The target was an angiopoietin-related protein 1-like sequence from Watersipora subatra, possibly a single domain of the full protein.

Target sequence: MLKTFGKANPEFLSSVYDCQELYDQGNRLSGVYQINPSRMAGEHFPVWCEFIDSHGWTVLQKRFNGYVDFLRNWTDYQTGFGDIDGEYWLGLEKIHALTSANTKLSIILKAANGAAESGIWQSFYINDSSDGYRLKISNDGYHGSLGAFCLDYHNGMKFSTPDHDQDHNADNCAQEYKGGWWYNSCLFVILNRVYDSNGLGGIMWSCNPNQFTESEMRVTRD

Starting minibinder, 64 residues: MEPKVLFVVYNPATKILRVFYLDKRGKAKVQDLDGDVTTSEPQVTTFYDEEGKIEVIVDFTVDL

A model of the two together, with the target as the first chain:
């Protein structure tokens, strides 16, 4: 006979891990939800959930109007910044908690002329702060139009900000490119660069000819 | 150090060869080259960046 007489902690049991769990519970209206990947009491946080194609996608990064400044320091990139119902960076600590080798990544980029390009990676995660939030991404099973080789150049790189240089170049790539990213020496991809006065240059994907003005990074799992 | 070509992408409709390389300082660079590129045999092309001449061996006869 099953015995569960020990008290379940209702806060742990009622806390959802991510947007996919919310989808599995029957949620279908995209918007802001509370999630708790750590499952510890009091550690839930808001996130944008996109419910499409039988998945709940947890949005890690979104840009579309340039109102939020992405030229931020290490602490801000660790903890997150911006407006959860607008433009934001979720934070490296939260991204680490949300991702593992089983996590799928979707990146969607839009140009000002309405062209949209996307890619889906079957495995995406980042390591914890003791390893510099190192990017782990696999092109196995990749599909999309963005050109996955450009992001693969960044695989295995630690995250850097202008005040916290961990790149593979003698120069500080994050100071040069003005944004937080997994710099190598320096980049073929960045989604977090400061926009110029025309709303361009904030999003670079060298494998694609478009000039992108909008971005979304999001994750899910099966 | 010598510059290093990492990979190339060719668009036959536009005839643009995009070259992804490391310059002699080890920095990632992109260069577009205009011109016909054959896929039936290896060929060599060159361009100049601000640090000098870059030689590109283009070989679409092999699988990636």
């Amino acid at each position: 006979m099953l015995k569960t007489f020990g008290k379940a902690n209702p806060e742990f049991l009622s806390s959802v891990y991510d947007c996919q769990e919310l989808y599995d519970q029957g949620n279908r209206l995209s918007g802001v939800y509370q999630i708790n990947p750590s499952r510890m009491a009091g550690e839930h946080f808001p996130v944008w959930c996109e419910f499409i194609d039988s998945h709940g996608w947890t949005v890690l990064q979104k840009r579309f109007n340039g109102y939020v400044d992405f030229l931020r320091n290490w602490t801000d990139y660790q903890t997150g910044f911006g407006d959860i119902d607008g433009e934001y960076w979720l934070g490296l600590e939260k991204i680490h908690a949300l991702t593992s080798a089983n996590t799928k990544l979707s990146i969607i980029l839009k140009a000002a002329n309405g062209a949209a390009e996307s890619g889906i990676w079957q495995s995406f995660y980042i390591n914890d702060s003791s390893d510099g939030y190192r990017l782990k991404i696999s092109n196995d099973g990749y599909h999309g139009s963005l050109g996955a080789f450009c992001l693969d150049y960044h695989n295995g790189m630690k995250f850097s900000t202008p005040d916290h240089d961990q790149d593979h170049n003698a120069d500080n790539c994050a100071q040069e490119y003005k944004g937080g990213w997994w710099y190598n020496s320096c980049l073929f991809v960045i989604l977090n660069r400061v926009y110029d006065s025309n709303g361009l240059g904030g999003i670079m994907w060298s494998c694609n000819p478009n000039q992108f003005t909008e971005s979304e990074m999001r994750v899910t799992r099966d | 150090m010598e510059p290093k070509v990492l990979f190339v992408v060719y668009n036959p409709a536009t005839k643009i060869l995009r070259v992804f390389y490391l310059d002699k300082r080890g920095k990632a660079k992109v260069q577009d080259l205009d011109g016909d590129v054959t896929t039936s045999e290896p060929q060599v092309t060159t361009f100049y960046d601000e640090e000098g001449k870059i030689e590109v061996i283009v070989d679409f006869t092999v699988d990636l």

The site combined helical residues of the target (F149, C150, Y153, E176) with loop residues (N169, D171, S185, F188, S206, C207), and the binder met it mainly with its first three strands. All structures and binding effects described here were computed, not measured. Each step altered the template, meaning the best design up to that point, and every substitution was in the binder.

The first step was V30M, on strand 3, where the valine rested against the target's F188. Predicted binding was on par with that of the template, which was kept. The methionine lay against the target's S206 instead, apparently trading one contact for another of similar worth.

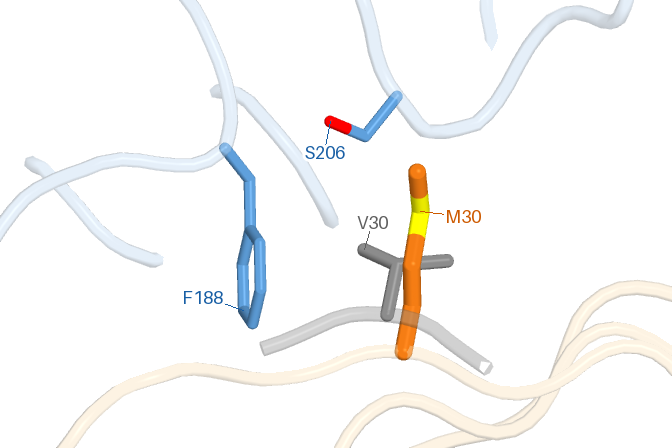
V30M beside target F188 and S206, with the old side chain in gray, the new one in orange and target residues in blue. Each close-up shows one of several predicted models, with close polar atoms joined by dashes; the discussion ignores those that don't recur across predictions.

K29L replaced the neighboring lysine, which only grazed the target's F188. With it, the binder was predicted to grip the target less well, and the leucine was dropped. The variant could not be placed reliably on the target, a result that the lysine's marginal contact did not explain.

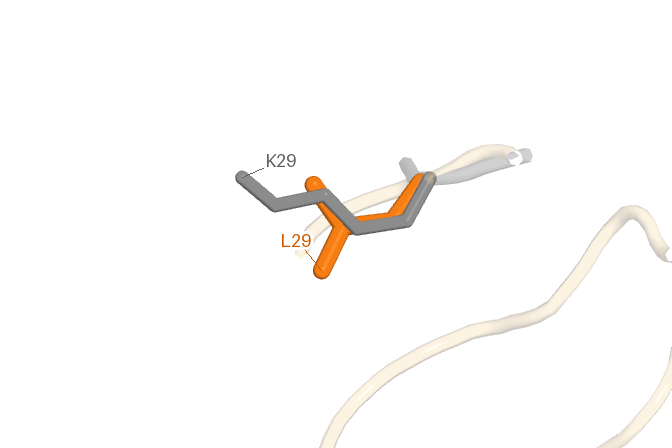
K29L, with no target residue close enough to be drawn.

A28V enlarged a strand 3 alanine that sat against the target's Y153 and F188 and made a backbone-to-backbone hydrogen bond with its S185. Computed binding worsened, so the alanine stayed. No dependable binding mode emerged. With the backbone held so close to the target, there was probably too little room for a branched side chain.

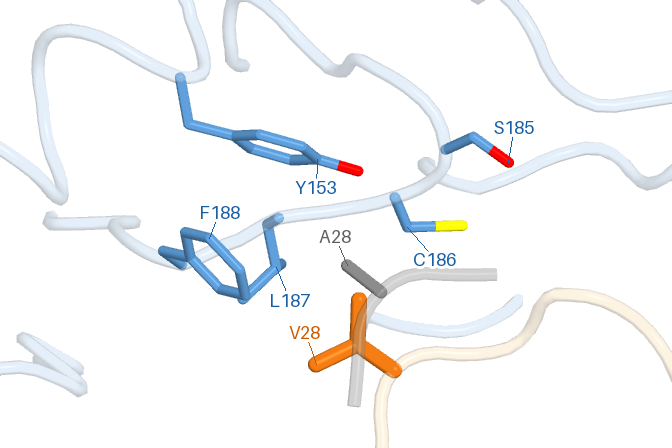
A28V with target Y153, S185, C186, L187 and F188.

F20L, on strand 2, replaced a ring that touched the target's C150, F188, S206 and C207. This variant was expected to surpass the template by a wide margin, and it became the new template. The leucine kept F188 and S206, gave up the cysteines and reached F149. Elsewhere, the binder's V9 came against target C207, and its R18 added a hydrogen bond to the backbone of target N208. The smaller side chain probably let the sheet settle more snugly.

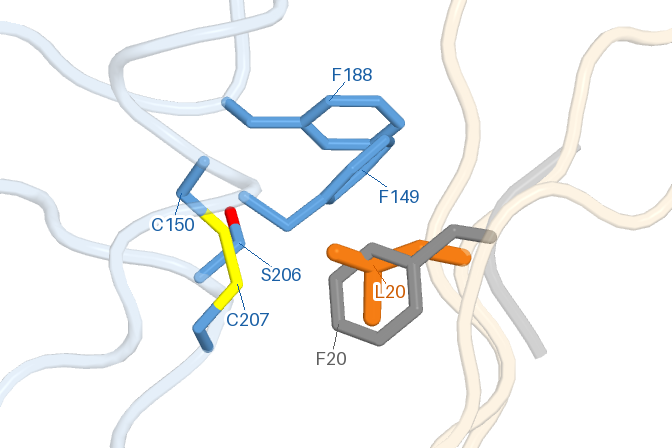
F20L with target F149, C150, F188, S206 and C207.

The next step paired K27R with K53E. In this template, K27 on strand 3 only brushed the target's N169, D171 and S185, while K53 on strand 5 had no lasting target contact. The variant probably bound about equally well, by prediction, and was not adopted. R27 formed a salt bridge with target E176 and E53 stayed clear of the target, but the binder's L6 lost target Y153, which may have offset any gain.

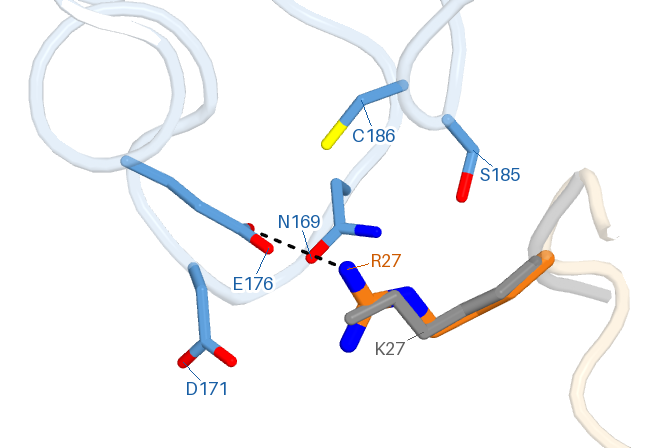
K27R with target N169, D171, E176, S185 and C186.

V9A, R18K and Y21R came together. V9 had leaned on the target's C207, R18 had hydrogen-bonded to the backbone of its S206 and N208, and Y21 had skimmed its F188. Modelled binding was far weaker than the template's, and all three were discarded. The complex was too uncertain to read. Shortening the side chains at 9 and 18 may have released that target loop, though no single substitution could be blamed.

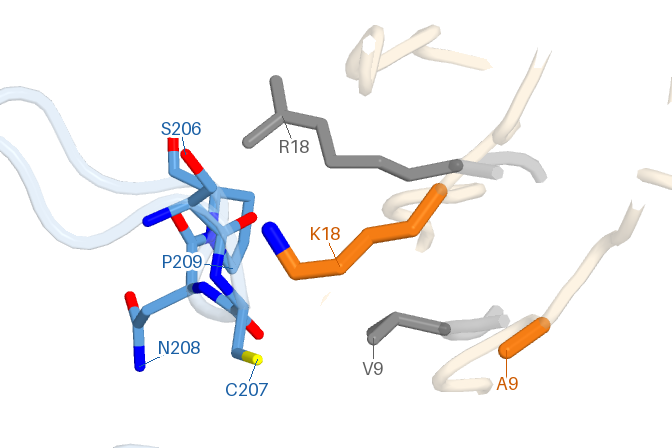
R18K and V9A laid onto the template's pose, with target S206, C207, N208 and P209.

K27R then appeared with G52M, in a loop, and I54E, on strand 5. The lysine lay lightly against the target's N169, D171 and S185, and the other two residues made no persistent contact. This binder was predicted to hold the target better, and all three substitutions were carried forward. R27 now bridged to both D171 and E176 of the target, while M52 and E54 remained off the interface. A guanidinium group suits neighboring carboxylates, but K27R had brought no net gain alongside K53E, so the credit could not go to arginine alone.

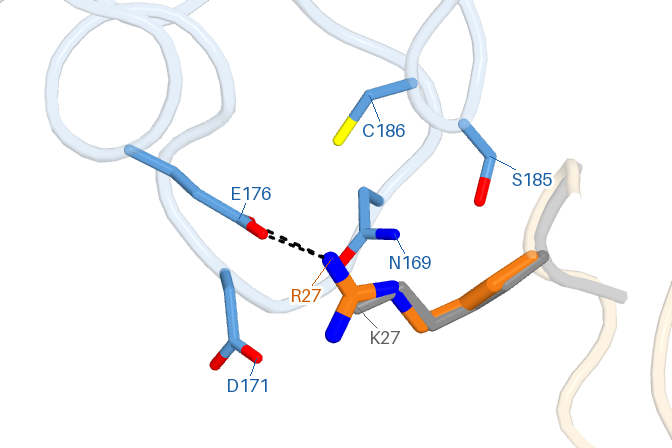
K27R in this variant, with target N169, D171, E176, S185 and C186.

F7Y, L20F and M52D followed. F7 on strand 1 had touched the target's F149 and C207, L20 its F149, F188 and S206, and M52 nothing consistently. Predicted binding declined, and the template stood. Y7 kept only F149, F20 added C150 and C207 to the leucine's partners, and D52 stayed away from the target. The result fitted the earlier preference for leucine at 20, even though phenylalanine touched more of the target, but the other substitutions may have contributed.

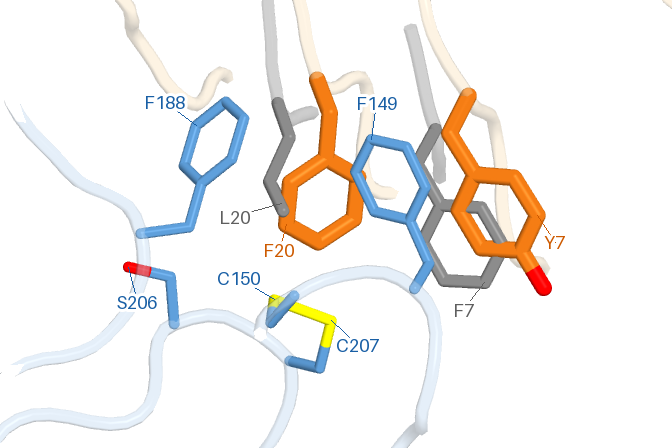
L20F and F7Y with target F149, C150, F188, S206 and C207.

L6I, V9Q and L20E changed three hydrophobic positions. L6 on strand 1 had nestled among the target's F149, Y153 and F188, V9 had met its C207, and L20 its F149, F188 and S206. The variant was expected to fall far short of the template and was set aside. It found no convincing position on the target. Burying a carboxylate against aromatic rings is costly, which made L20E a plausible culprit, although it was not tested alone.

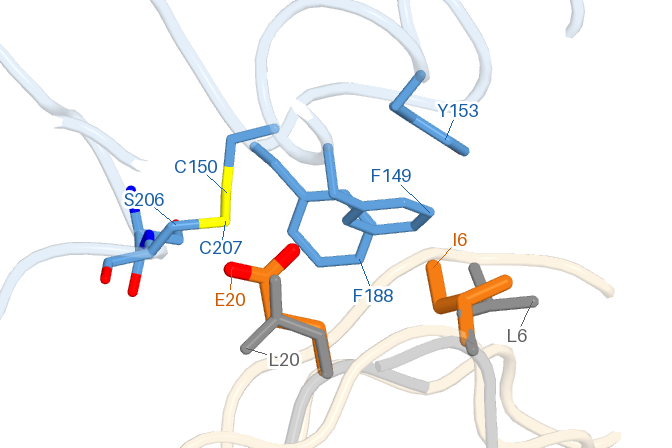
L20E and L6I laid onto the template's pose, with target F149, C150, Y153, F188, S206 and C207.

P12K and G35L altered loop residues, neither of which was in regular contact with the target. The pair probably bound better, according to the prediction, and entered the template. Neither new side chain engaged the target, and the binder's F7 lost its contact with target C207, so the contacts did not account for the gain.

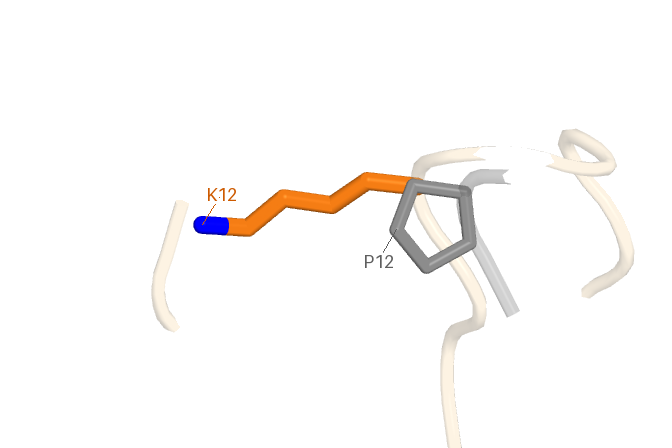
P12K, with no target residue close enough to be drawn.

L6W and V9D returned to strand 1, where the leucine met the target's F149, Y153 and F188 and the valine its C207. Computed binding was much weaker than the template's, and neither was kept. W6 retained Y153 and F188 but lost F149, and D9 made no stable contact. The binder's L20 also left F149 and picked up S206, while its F7 regained C207. The bulky indole may have pushed the sheet off F149, and aspartate was probably a poor partner for the nonpolar cysteine.

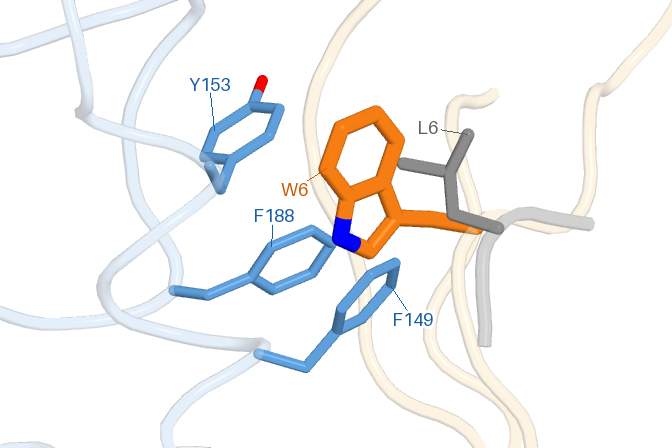
L6W with target F149, Y153 and F188.

R18W and L20K both fell on strand 2, where the arginine bonded to the backbone of the target's S206 and N208 and the leucine lay against its F149 and F188. With these, the modelled grip was far worse, and the template was unchanged. No trustworthy pose was obtained. Tryptophan could hardly reproduce the arginine's hydrogen bonds, and lysine put a charge against aromatic rings, so either might have been responsible.

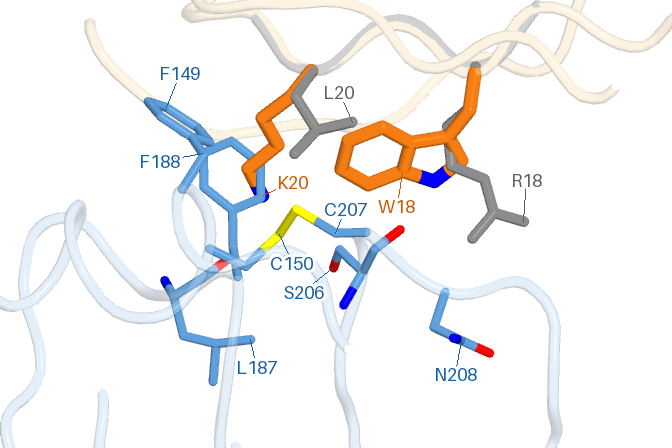
L20K and R18W laid onto the template's pose, with target F149, C150, L187, F188, S206, C207 and N208.

F7M and Y21P replaced a ring that rested on the target's F149 and another at the fringe of its F188. Predicted binding worsened sharply, and both were rejected. The binder's placement was unresolved. Proline lacks the amide hydrogen used in strand pairing and may have distorted strand 2, but the methionine's share was unknown.

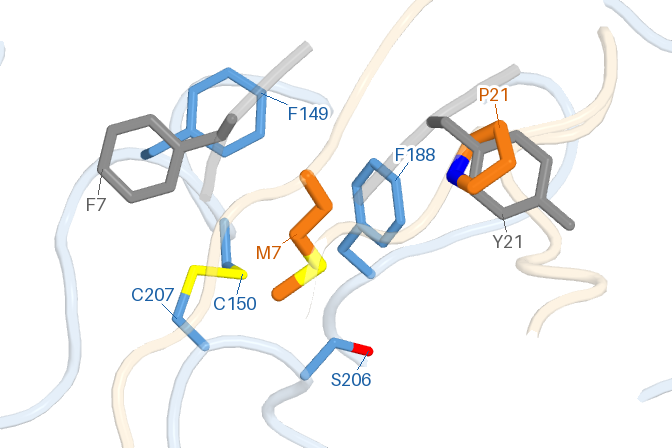
F7M and Y21P laid onto the template's pose, with target F149, C150, F188, S206 and C207.

F7H changed the same phenylalanine, still against the target's F149, on its own. The variant was expected to outdo the template, and it took its place. The histidine kept that contact and added none, leaving the gain unexplained by contacts. A smaller, more polar ring may simply have suited the position better.

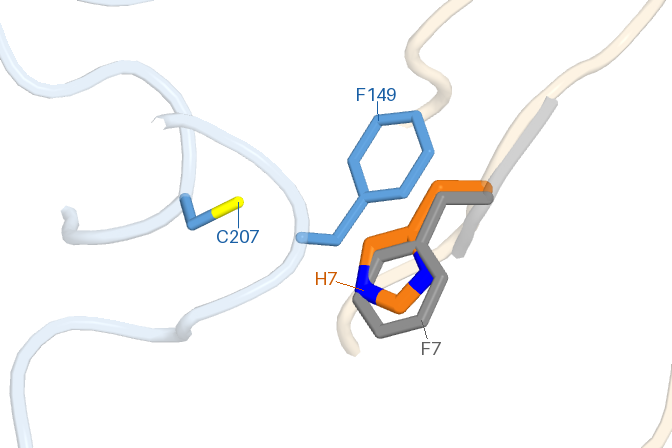
F7H with target F149 and C207.

R27K restored lysine where the arginine formed salt bridges with the target's D171 and E176. In the prediction it probably bound about as well, and the arginine stayed. The lysine bridged only to E176, suggesting that the link to D171 added little.

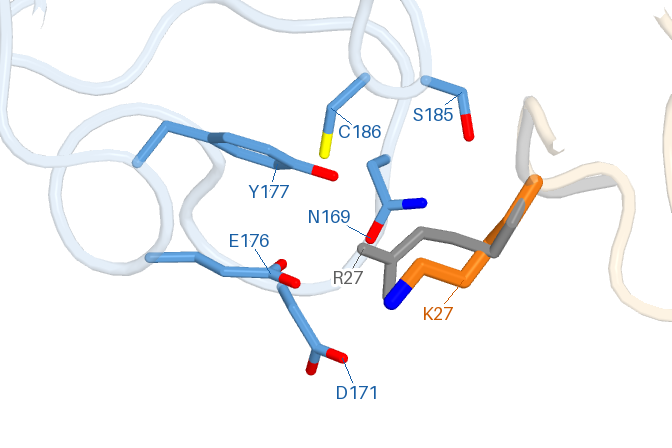
R27K with target N169, D171, E176, Y177, S185 and C186.

The best design overall was therefore the template left by F7H, which also carried P12K, F20L, K27R, G35L, G52M and I54E. Its interface was modelled with confidence, and its predicted binding was far better than that of the starting design.

Final sequence: MEPKVLHVVYNKATKILRVLYLDKRGRAKVQDLDLDVTTSEPQVTTFYDEEMKEEVIVDFTVDL

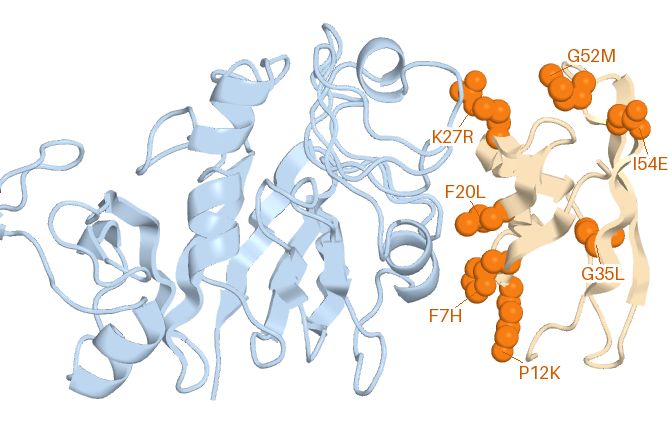
The final complex, with the target in pale blue, the binder in pale orange and the side chains that differ from the start as orange spheres.

For this target, the predictions favored moderately sized hydrophobic side chains against its F149, Y153 and F188: leucine at binder positions 6 and 20, with valine at 30, where methionine did about as well. Leucine over phenylalanine at 20 was the clearest lesson, and histidine was preferred to phenylalanine at 7. They favored a small alanine at 28, where the binder's backbone, along with that of its G26, hydrogen-bonded to target S185. The best design also held the target's S206 to N208 loop with valine at 9 and arginine at 18, and faced its D171 and E176 with a positive charge at 27, where arginine and lysine were comparable.

The predictions argued against valine at 28 and leucine at 29. Charges at 9 or 20, tryptophan at 6, replacement of R18 and proline at 21 also looked best avoided, although each was seen only in combination with other substitutions.